# Reading an antibody interface on the copper chaperone CopZ

Target, bacterial CopZ: MAVATIEVQGMTCQGCVKSVTKALQAVDGVTSTDVSLEKNQATVTYEEGKTTVSDLKLAIEDAGYDVA

Starting antibody Fv: VH: QVQLLESGGKLVKPGGSLRLSCAASGFTIIDYVMIWIRQAPGKGLEWISYIRRKSGKKIYADSLMGRFTISRDNAKNSLYLQMNSLRTEDTAVYYCARHNRIINLKGSSDPYGMHWGQGTLVTVSS VL: DIVMTQSPLSLPVTPGEPASISCRSSQSLQDEDGINFLEWYLQKPGQSPQLLIYLASKRASGVPDRFSGSGSGTDFTLKISRVEAEDAGVYYCMQFNSSSLTFGGGTKVEIK

The predicted pose of the binder on its target:
Amino acid sequence: MAVATIEVQGMTCQGCVKSVTKALQAVDGVTSTDVSLEKNQATVTYEEGKTTVSDLKLAIEDAGYDVA
Amino acid sequence: QVQLLESGGKLVKPGGSLRLSCAASGFTIIDYVMIWIRQAPGKGLEWISYIRRKSGKKIYADSLMGRFTISRDNAKNSLYLQMNSLRTEDTAVYYCARHNRIINLKGSSDPYGMHWGQGTLVTVSS
Amino acid sequence: DIVMTQSPLSLPVTPGEPASISCRSSQSLQDEDGINFLEWYLQKPGQSPQLLIYLASKRASGVPDRFSGSGSGTDFTLKISRVEAEDAGVYYCMQFNSSSLTFGGGTKVEIK
């Protein structure tokens, strides 16, 4: 298990948080997510070998949010 | 069967406009990165633009100086390229492509990488 | 944009001999997990490009095992262990990230 903390730009409400959470949870190998509107961050626990930080970032960007 | 069929390439005069179409079948375009790439005669491959899956965010190569616009119509499962202020150096075969860059989505076995259409020829000449 | 530089530009090869093509990127293509996001494509005469190698080293389905990719970070190599006549064409490396998609300049492999 590894943990990634990804800065997420453009979240303005809890609807945005829900969208980012859903996008991350669709990635195979993600075991937990904590998306914080206040910190502009997503903290993701994932299985190495099943996914990568690059895939997590792409999932967030596919949901419509920029990744720093 | 995954298929991408480009159309609309023809001879146009400099300064003109042209809209290219790409009909997709065997997959739903909203679920993929959709891409335009061109190749001038005897030259290499040059990326023009892509549109992200789902959100539809559009990204353009800097070299096009705002003359080209990518769009998609999800109901028609089609990708478009609007080309304005055409120049002789825009003469090329224009390819439509899809890419699935996310390695592992739950419930997906889609192959990683780019799948290409056959291309459509645009000639810009007086 | 990331600049992708291939060498050589042209590579004449005798059938049965090895071939090696270099691709260099202006920025690292490696992510935090050590995965290299580099692809290799072959464009045979009169055809659309076709995928050979993805993630720097993985062969696409149906690609013969005489093709291999290696390298990491900014330096990548495509090797053909024993070139066959059907391998003639132009080889391109490509990177694809969240802000750009760029190709190398191409390497024309000619069978002599």

The site spanned a helical stretch of CopZ from Val53 to Asp62, with nearby strand and loop residues including Asp28, Tyr46, Lys50, Thr52 and Asp66. Antibody residues carry H: for the heavy chain or L: for the light, numbered sequentially along each chain; unprefixed residues belong to CopZ.

All structures and outcomes here came from computation, not from an assay. Each step was compared with the working design, the best up to that point, which was initially the starting Fv.

## 1. H:S55T

H:Ser55, in CDR-H2, shared a backbone hydrogen bond with Asp62. Threonine in its place ranked about the same and was not kept. It still bonded to the Asp62 backbone and also lay against Ala63 and Gly64, so the extra methyl apparently fitted without adding much.

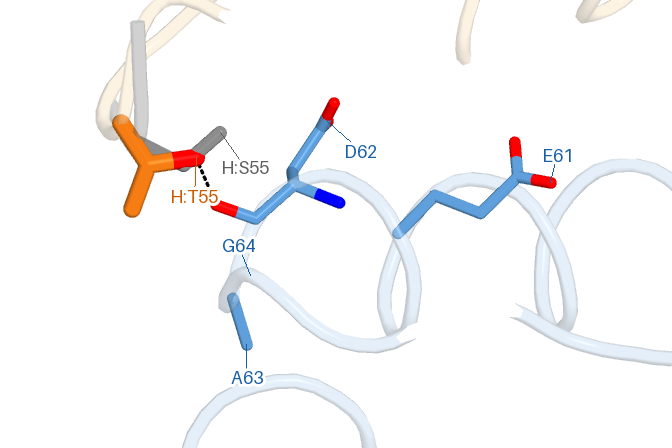
H:S55T near Asp62, Ala63 and Gly64, with the old side chain gray, the new one orange and target residues blue. Only one of the repeated predictions is pictured each time, with dashes for its possible hydrogen bonds; the description keeps to bonds found in a majority of the models.

## 2. L:D31E and L:D33S

In CDR-L1, L:Asp31 hydrogen-bonded to Ser54, while L:Asp33 bonded to Tyr46 and the Val53 backbone and touched Thr52. Computed binding went down sharply with this pair of mutations. No reliable pose emerged, and their effects could not be separated.

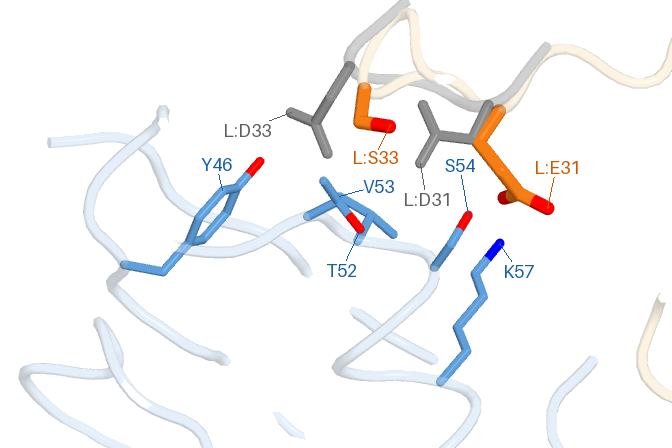
L:D31E and L:D33S, overlaid on the earlier pose beside Tyr46, Thr52, Val53 and Ser54.

## 3. H:R53M

H:Arg53, in CDR-H2, formed a salt bridge with Asp62. The methionine variant ranked lower, and its placement was uncertain. Methionine is long and flexible but uncharged, which suggested that the charge pair mattered.

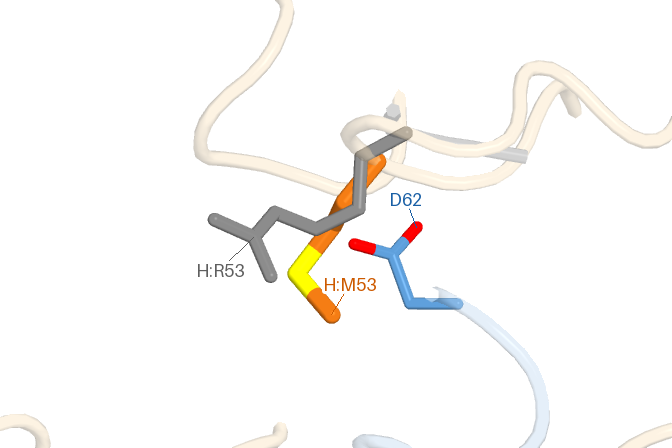
H:R53M beside Asp62.

## 4. H:K57I and H:I102V

H:Lys57 in CDR-H2 paired with Asp66, and H:Ile102 in CDR-H3 rested on Asp55, Leu58 and Ala59. Mutating both left the ranking essentially level, and neither was kept. H:Ile57 met Gly64, while the shorter H:Val102 only grazed Asp55 and Leu58. H:Arg52 switched its salt bridge from Glu61 to Asp66, perhaps compensating for the missing lysine.

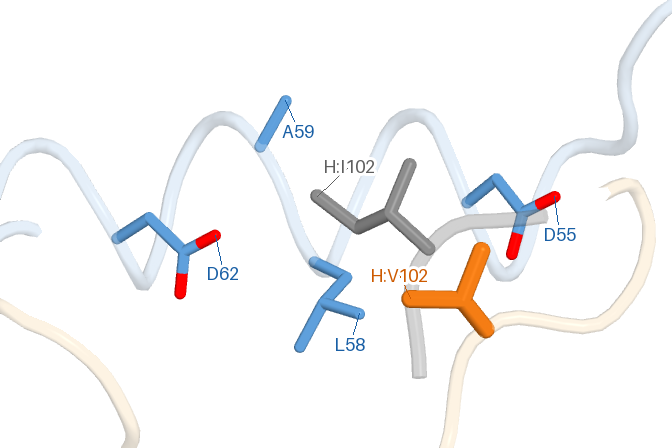
H:I102V beside Asp55, Leu58 and Ala59.

## 5. H:N104F

H:Asn104, in CDR-H3, hydrogen-bonded to the backbones of Asp28 and Lys50. Phenylalanine made little difference to computed binding and was set aside. The backbone bond to Asp28 survived, another formed to Asp55, and the ring lay against Lys50 and Thr51. These gains may have offset the lost bond to Lys50.

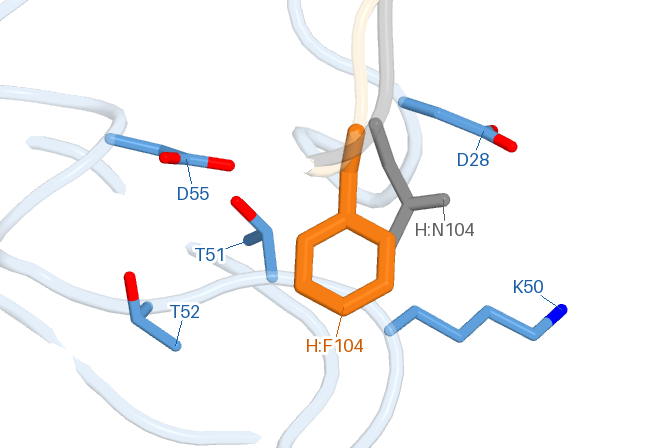
H:N104F among Asp28, Lys50, Thr51 and Asp55.

## 6. H:R53Y and H:I102N

Tyrosine replaced the arginine paired with Asp62, and asparagine replaced the isoleucine covering Leu58. The variant ranked far worse, with no dependable pose. Losing the salt bridge was a plausible cause, given step 3, although a short polar side chain beside Leu58 may have contributed.

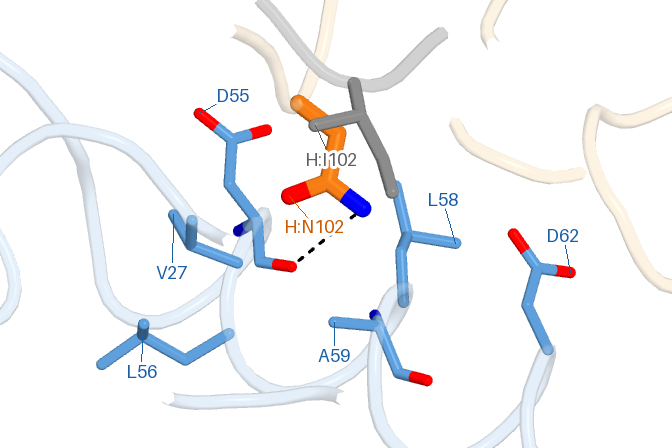
H:I102N near Asp55, Leu58 and Ala59.

## 7. H:K57E

This mutation reversed the charge of H:Lys57, the partner of Asp66. The ranking hardly moved, and lysine stayed. Glutamate sat close to the like-charged Asp66 at no evident cost, suggesting, as in step 4, that this salt bridge contributed little.

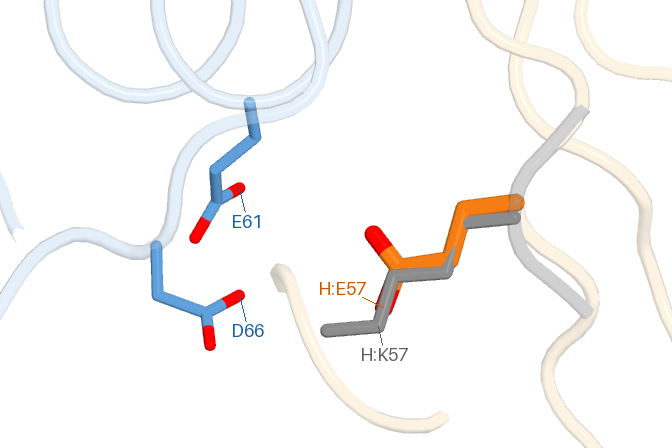
H:K57E near Glu61 and Asp66.

## 8. H:R53G and H:R101Y

Two arginines were exchanged: H:Arg53, opposite Asp62, and H:Arg101 of CDR-H3, which leaned on Leu58. Computed binding fell steeply, and the complex could not be placed with confidence. Removing two positive charges from an acidic site was a likely liability, but neither mutation was isolated.

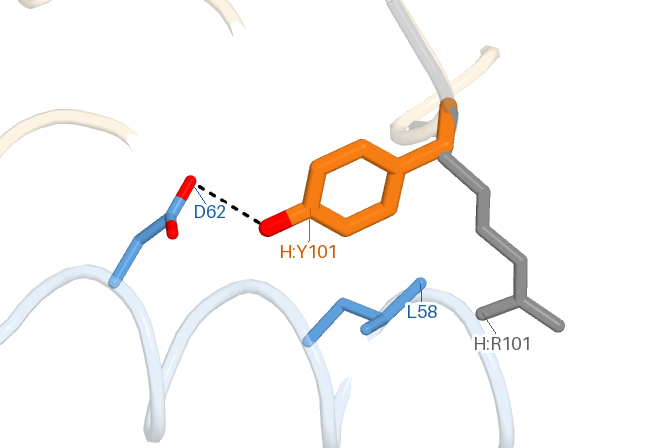
H:R101Y near Leu58 and Asp62.

## 9. L:D33A

Alanine removed the carboxylate with which L:Asp33 engaged Tyr46 and the Val53 backbone. This was expected to reduce affinity, and no convincing pose was found. A methyl group cannot accept hydrogen bonds, which probably accounted for the loss.

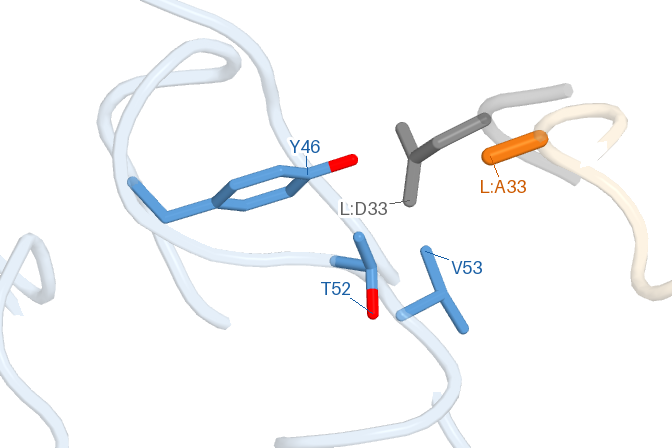
L:D33A beside Tyr46, Thr52 and Val53.

## 10. L:D33F

The same aspartate, tucked against Tyr46 and Thr52, became phenylalanine. This variant ranked lower, again without a settled pose. Neither a small nor a large nonpolar group could stand in, pointing to a need for aspartate's hydrogen bonding.

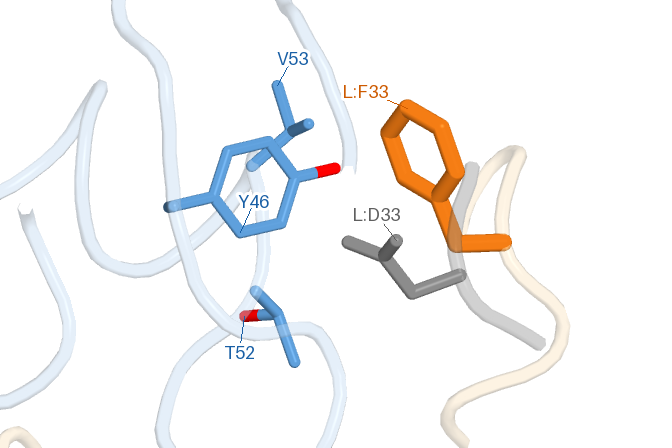
L:D33F beside Tyr46, Thr52 and Val53.

## 11. L:D31E and L:S98R

L:Asp31 bonded to Ser54, while L:Ser98 in CDR-L3 scarcely reached Glu61. With both mutated, computed binding went up, and the pair entered the working design.

L:Arg98 lay across Lys57, Leu58 and Glu61, forming a salt bridge with Glu61 despite the nearby positive charge of Lys57. H:Arg52 traded its own bridge to Glu61 for a bond to that residue's backbone. L:Glu31 only brushed Ser54, which now bonded to L:Asp33. The arginine's reach offered an appealing explanation, but credit belonged to the pair.

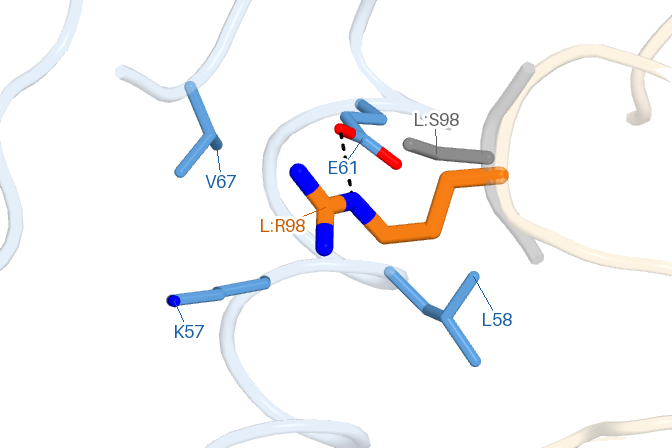
L:S98R beside Lys57, Leu58 and Glu61.

## 12. H:N104V

Valine replaced the asparagine that bonded to the Asp28 and Lys50 backbones. The result ranked far lower. H:Val104 kept the backbone bond to Asp28 and touched Lys50, but the light chain lost packing against Ser54 and Leu58. Since phenylalanine had been tolerated in the earlier design, lost polarity was an incomplete explanation; valine's branching close to the backbone may have disturbed the loop.

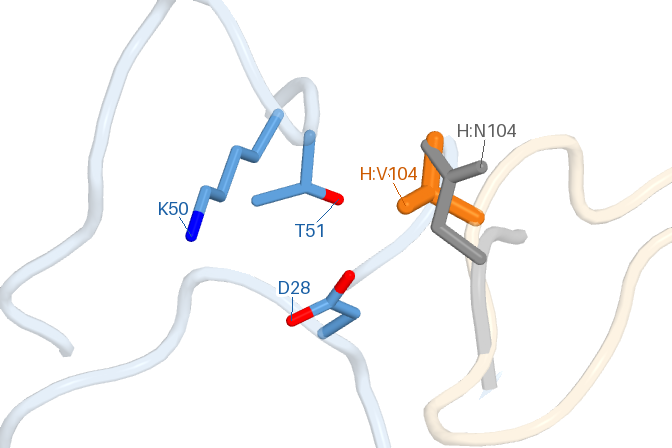
H:N104V near Asp28, Lys50 and Thr51.

## 13. H:V33Y

H:Val33, in CDR-H1, had no lasting contact with CopZ. Tyrosine ranked higher and was carried forward. It reached Asp62, packing against it and forming a hydrogen bond, while H:Arg52 gained salt bridges to Glu61 and Asp62. A longer side chain with a polar tip seemed to fill unused space beside the acidic helix.

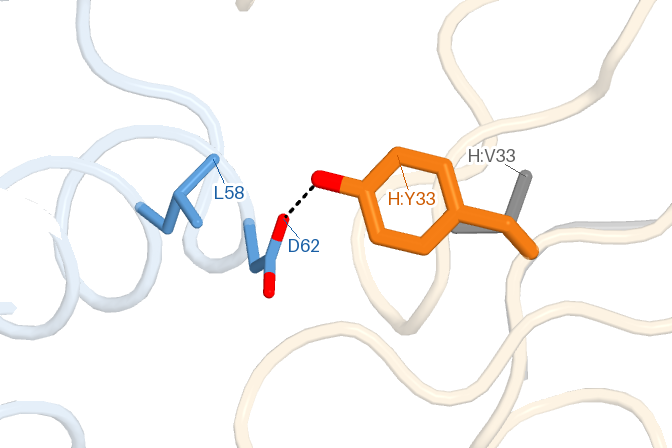
H:V33Y beside Leu58 and Asp62.

## 14. H:R53P and L:E31D

Proline replaced the arginine paired with Asp62, and L:Glu31, in faint contact with Ser54, reverted to aspartate. Together they were expected to reduce affinity greatly. L:Asp31 regained its bond to Ser54 as L:Asp33 lost its own, and H:Pro53 touched Asp62 without a salt bridge. That loss echoed step 3, though the reversion may have shared responsibility.

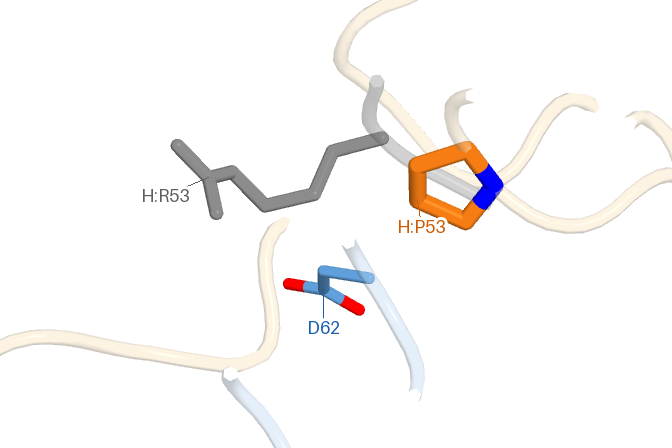
H:R53P beside Asp62.

## 15. H:I102G and H:N104G

H:Ile102 covered Asp55, Leu58 and Ala59, and H:Asn104 now bonded to Asp55 as well as Asp28 and Lys50. With glycine at both positions, the design ranked much worse. H:Gly102 made only a backbone bond to Asp55, and H:Gly104 hardly met the target. Stripping both side chains probably cost packing and loosened CDR-H3.

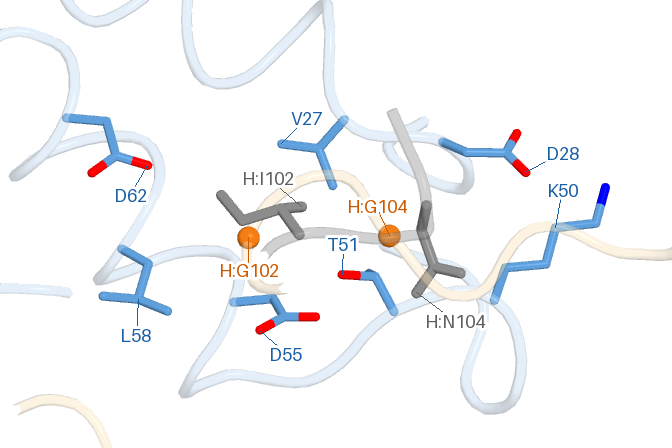
H:I102G and H:N104G near Asp28, Lys50, Asp55 and Leu58.

## 16. H:I102R

The isoleucine resting on Asp55, Leu58 and Ala59 became arginine. This mutation was expected to enhance affinity and joined the working design.

The pose shifted. H:Arg102 packed against Leu58, as did H:Arg53; H:Tyr33 moved its hydrogen bond from Asp62 to Glu61; and H:Arg52 exchanged Asp62 for Asp66. The new arginine made no salt bridge itself, so the benefit may have come from the rearrangement or from general attraction to the acidic surface.

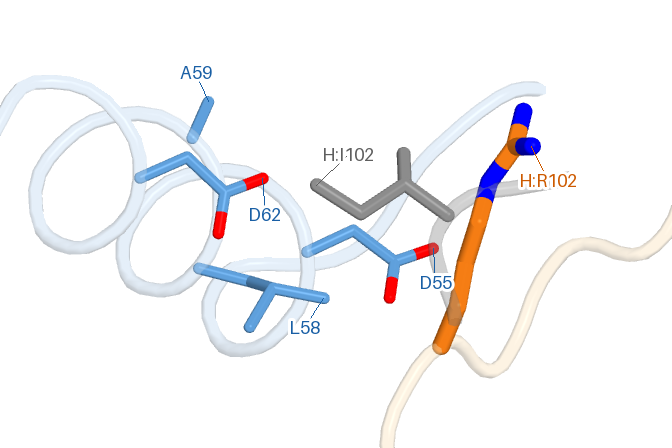
H:I102R near Asp55, Leu58, Ala59 and Asp62.

## 17. H:I103R

Next along CDR-H3, H:Ile103 packed against Thr52 and bonded through its backbone to Asp55. Arginine here sent computed binding far down and left no credible pose. The position may need compact nonpolar packing, even with an acid nearby.

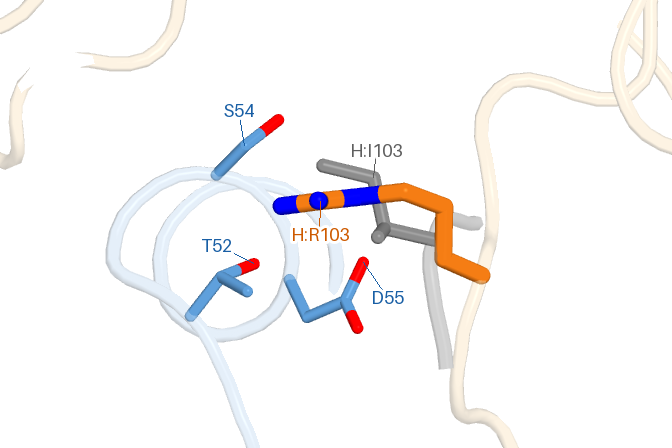
H:I103R, overlaid on the earlier pose beside Thr52, Ser54 and Asp55.

## 18. H:R53F and H:K54R

H:Arg53 lay on Leu58 and paired with Asp62, which its CDR-H2 neighbor H:Lys54 also touched. The double mutant ranked far worse. H:Phe53 packed against Leu58 and Asp62, and H:Arg54 took over the salt bridge. A bridge from the adjacent position was apparently no substitute, although these contacts did not explain the size of the drop.

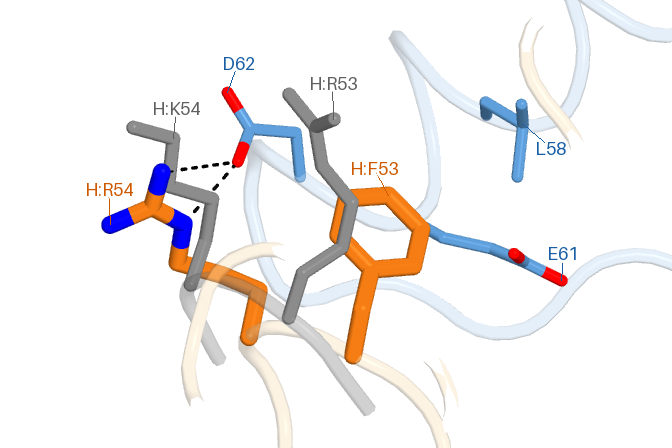
H:R53F and H:K54R beside Leu58, Glu61 and Asp62.

## The resulting design

The best design came from step 16 and carried H:V33Y, H:I102R, L:D31E and L:S98R. It ranked far higher than the start, with a confidently predicted interface.

Its sequence: VH: QVQLLESGGKLVKPGGSLRLSCAASGFTIIDYYMIWIRQAPGKGLEWISYIRRKSGKKIYADSLMGRFTISRDNAKNSLYLQMNSLRTEDTAVYYCARHNRRINLKGSSDPYGMHWGQGTLVTVSS VL: DIVMTQSPLSLPVTPGEPASISCRSSQSLQEEDGINFLEWYLQKPGQSPQLLIYLASKRASGVPDRFSGSGSGTDFTLKISRVEAEDAGVYYCMQFNRSSLTFGGGTKVEIK

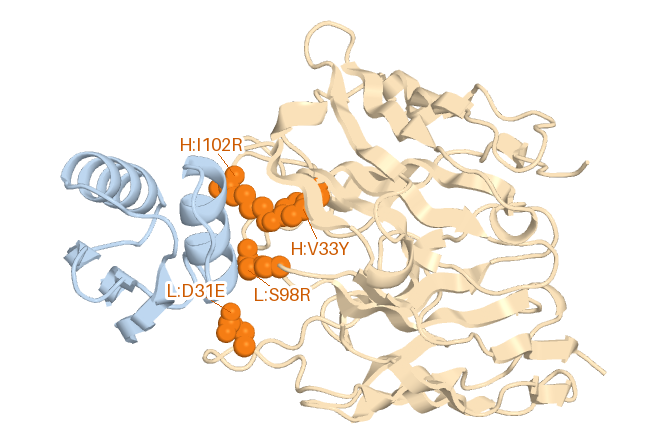
The final complex, with CopZ pale blue, the antibody pale orange and side chains that differ from the start as orange spheres.

## What CopZ asks of a binder

The predictions favored long basic side chains facing the acidic patch: H:Arg53 at Asp62, H:Arg52 at Glu61 and Asp66, and L:Arg98 at Glu61. H:Tyr33 added a hydrogen bond to Glu61 and joined H:Arg53 and H:Arg102 in covering Leu58.

Toward the start of the helix, they favored acidic and nonpolar partners. L:Asp33 bonded to the Val53 backbone, H:Ile103 packed against Thr52, and L:Glu31, adopted only together with L:Arg98, ended up paired with Lys57.

Positions H:55 and H:57 tolerated the changes tried, but every variant that replaced H:Arg53 or L:Asp33 ranked lower. The predictions also argued against valine at H:104, glycines at both H:102 and H:104, and arginine at H:103. Positive charge was favored only at particular positions, even on this acidic target.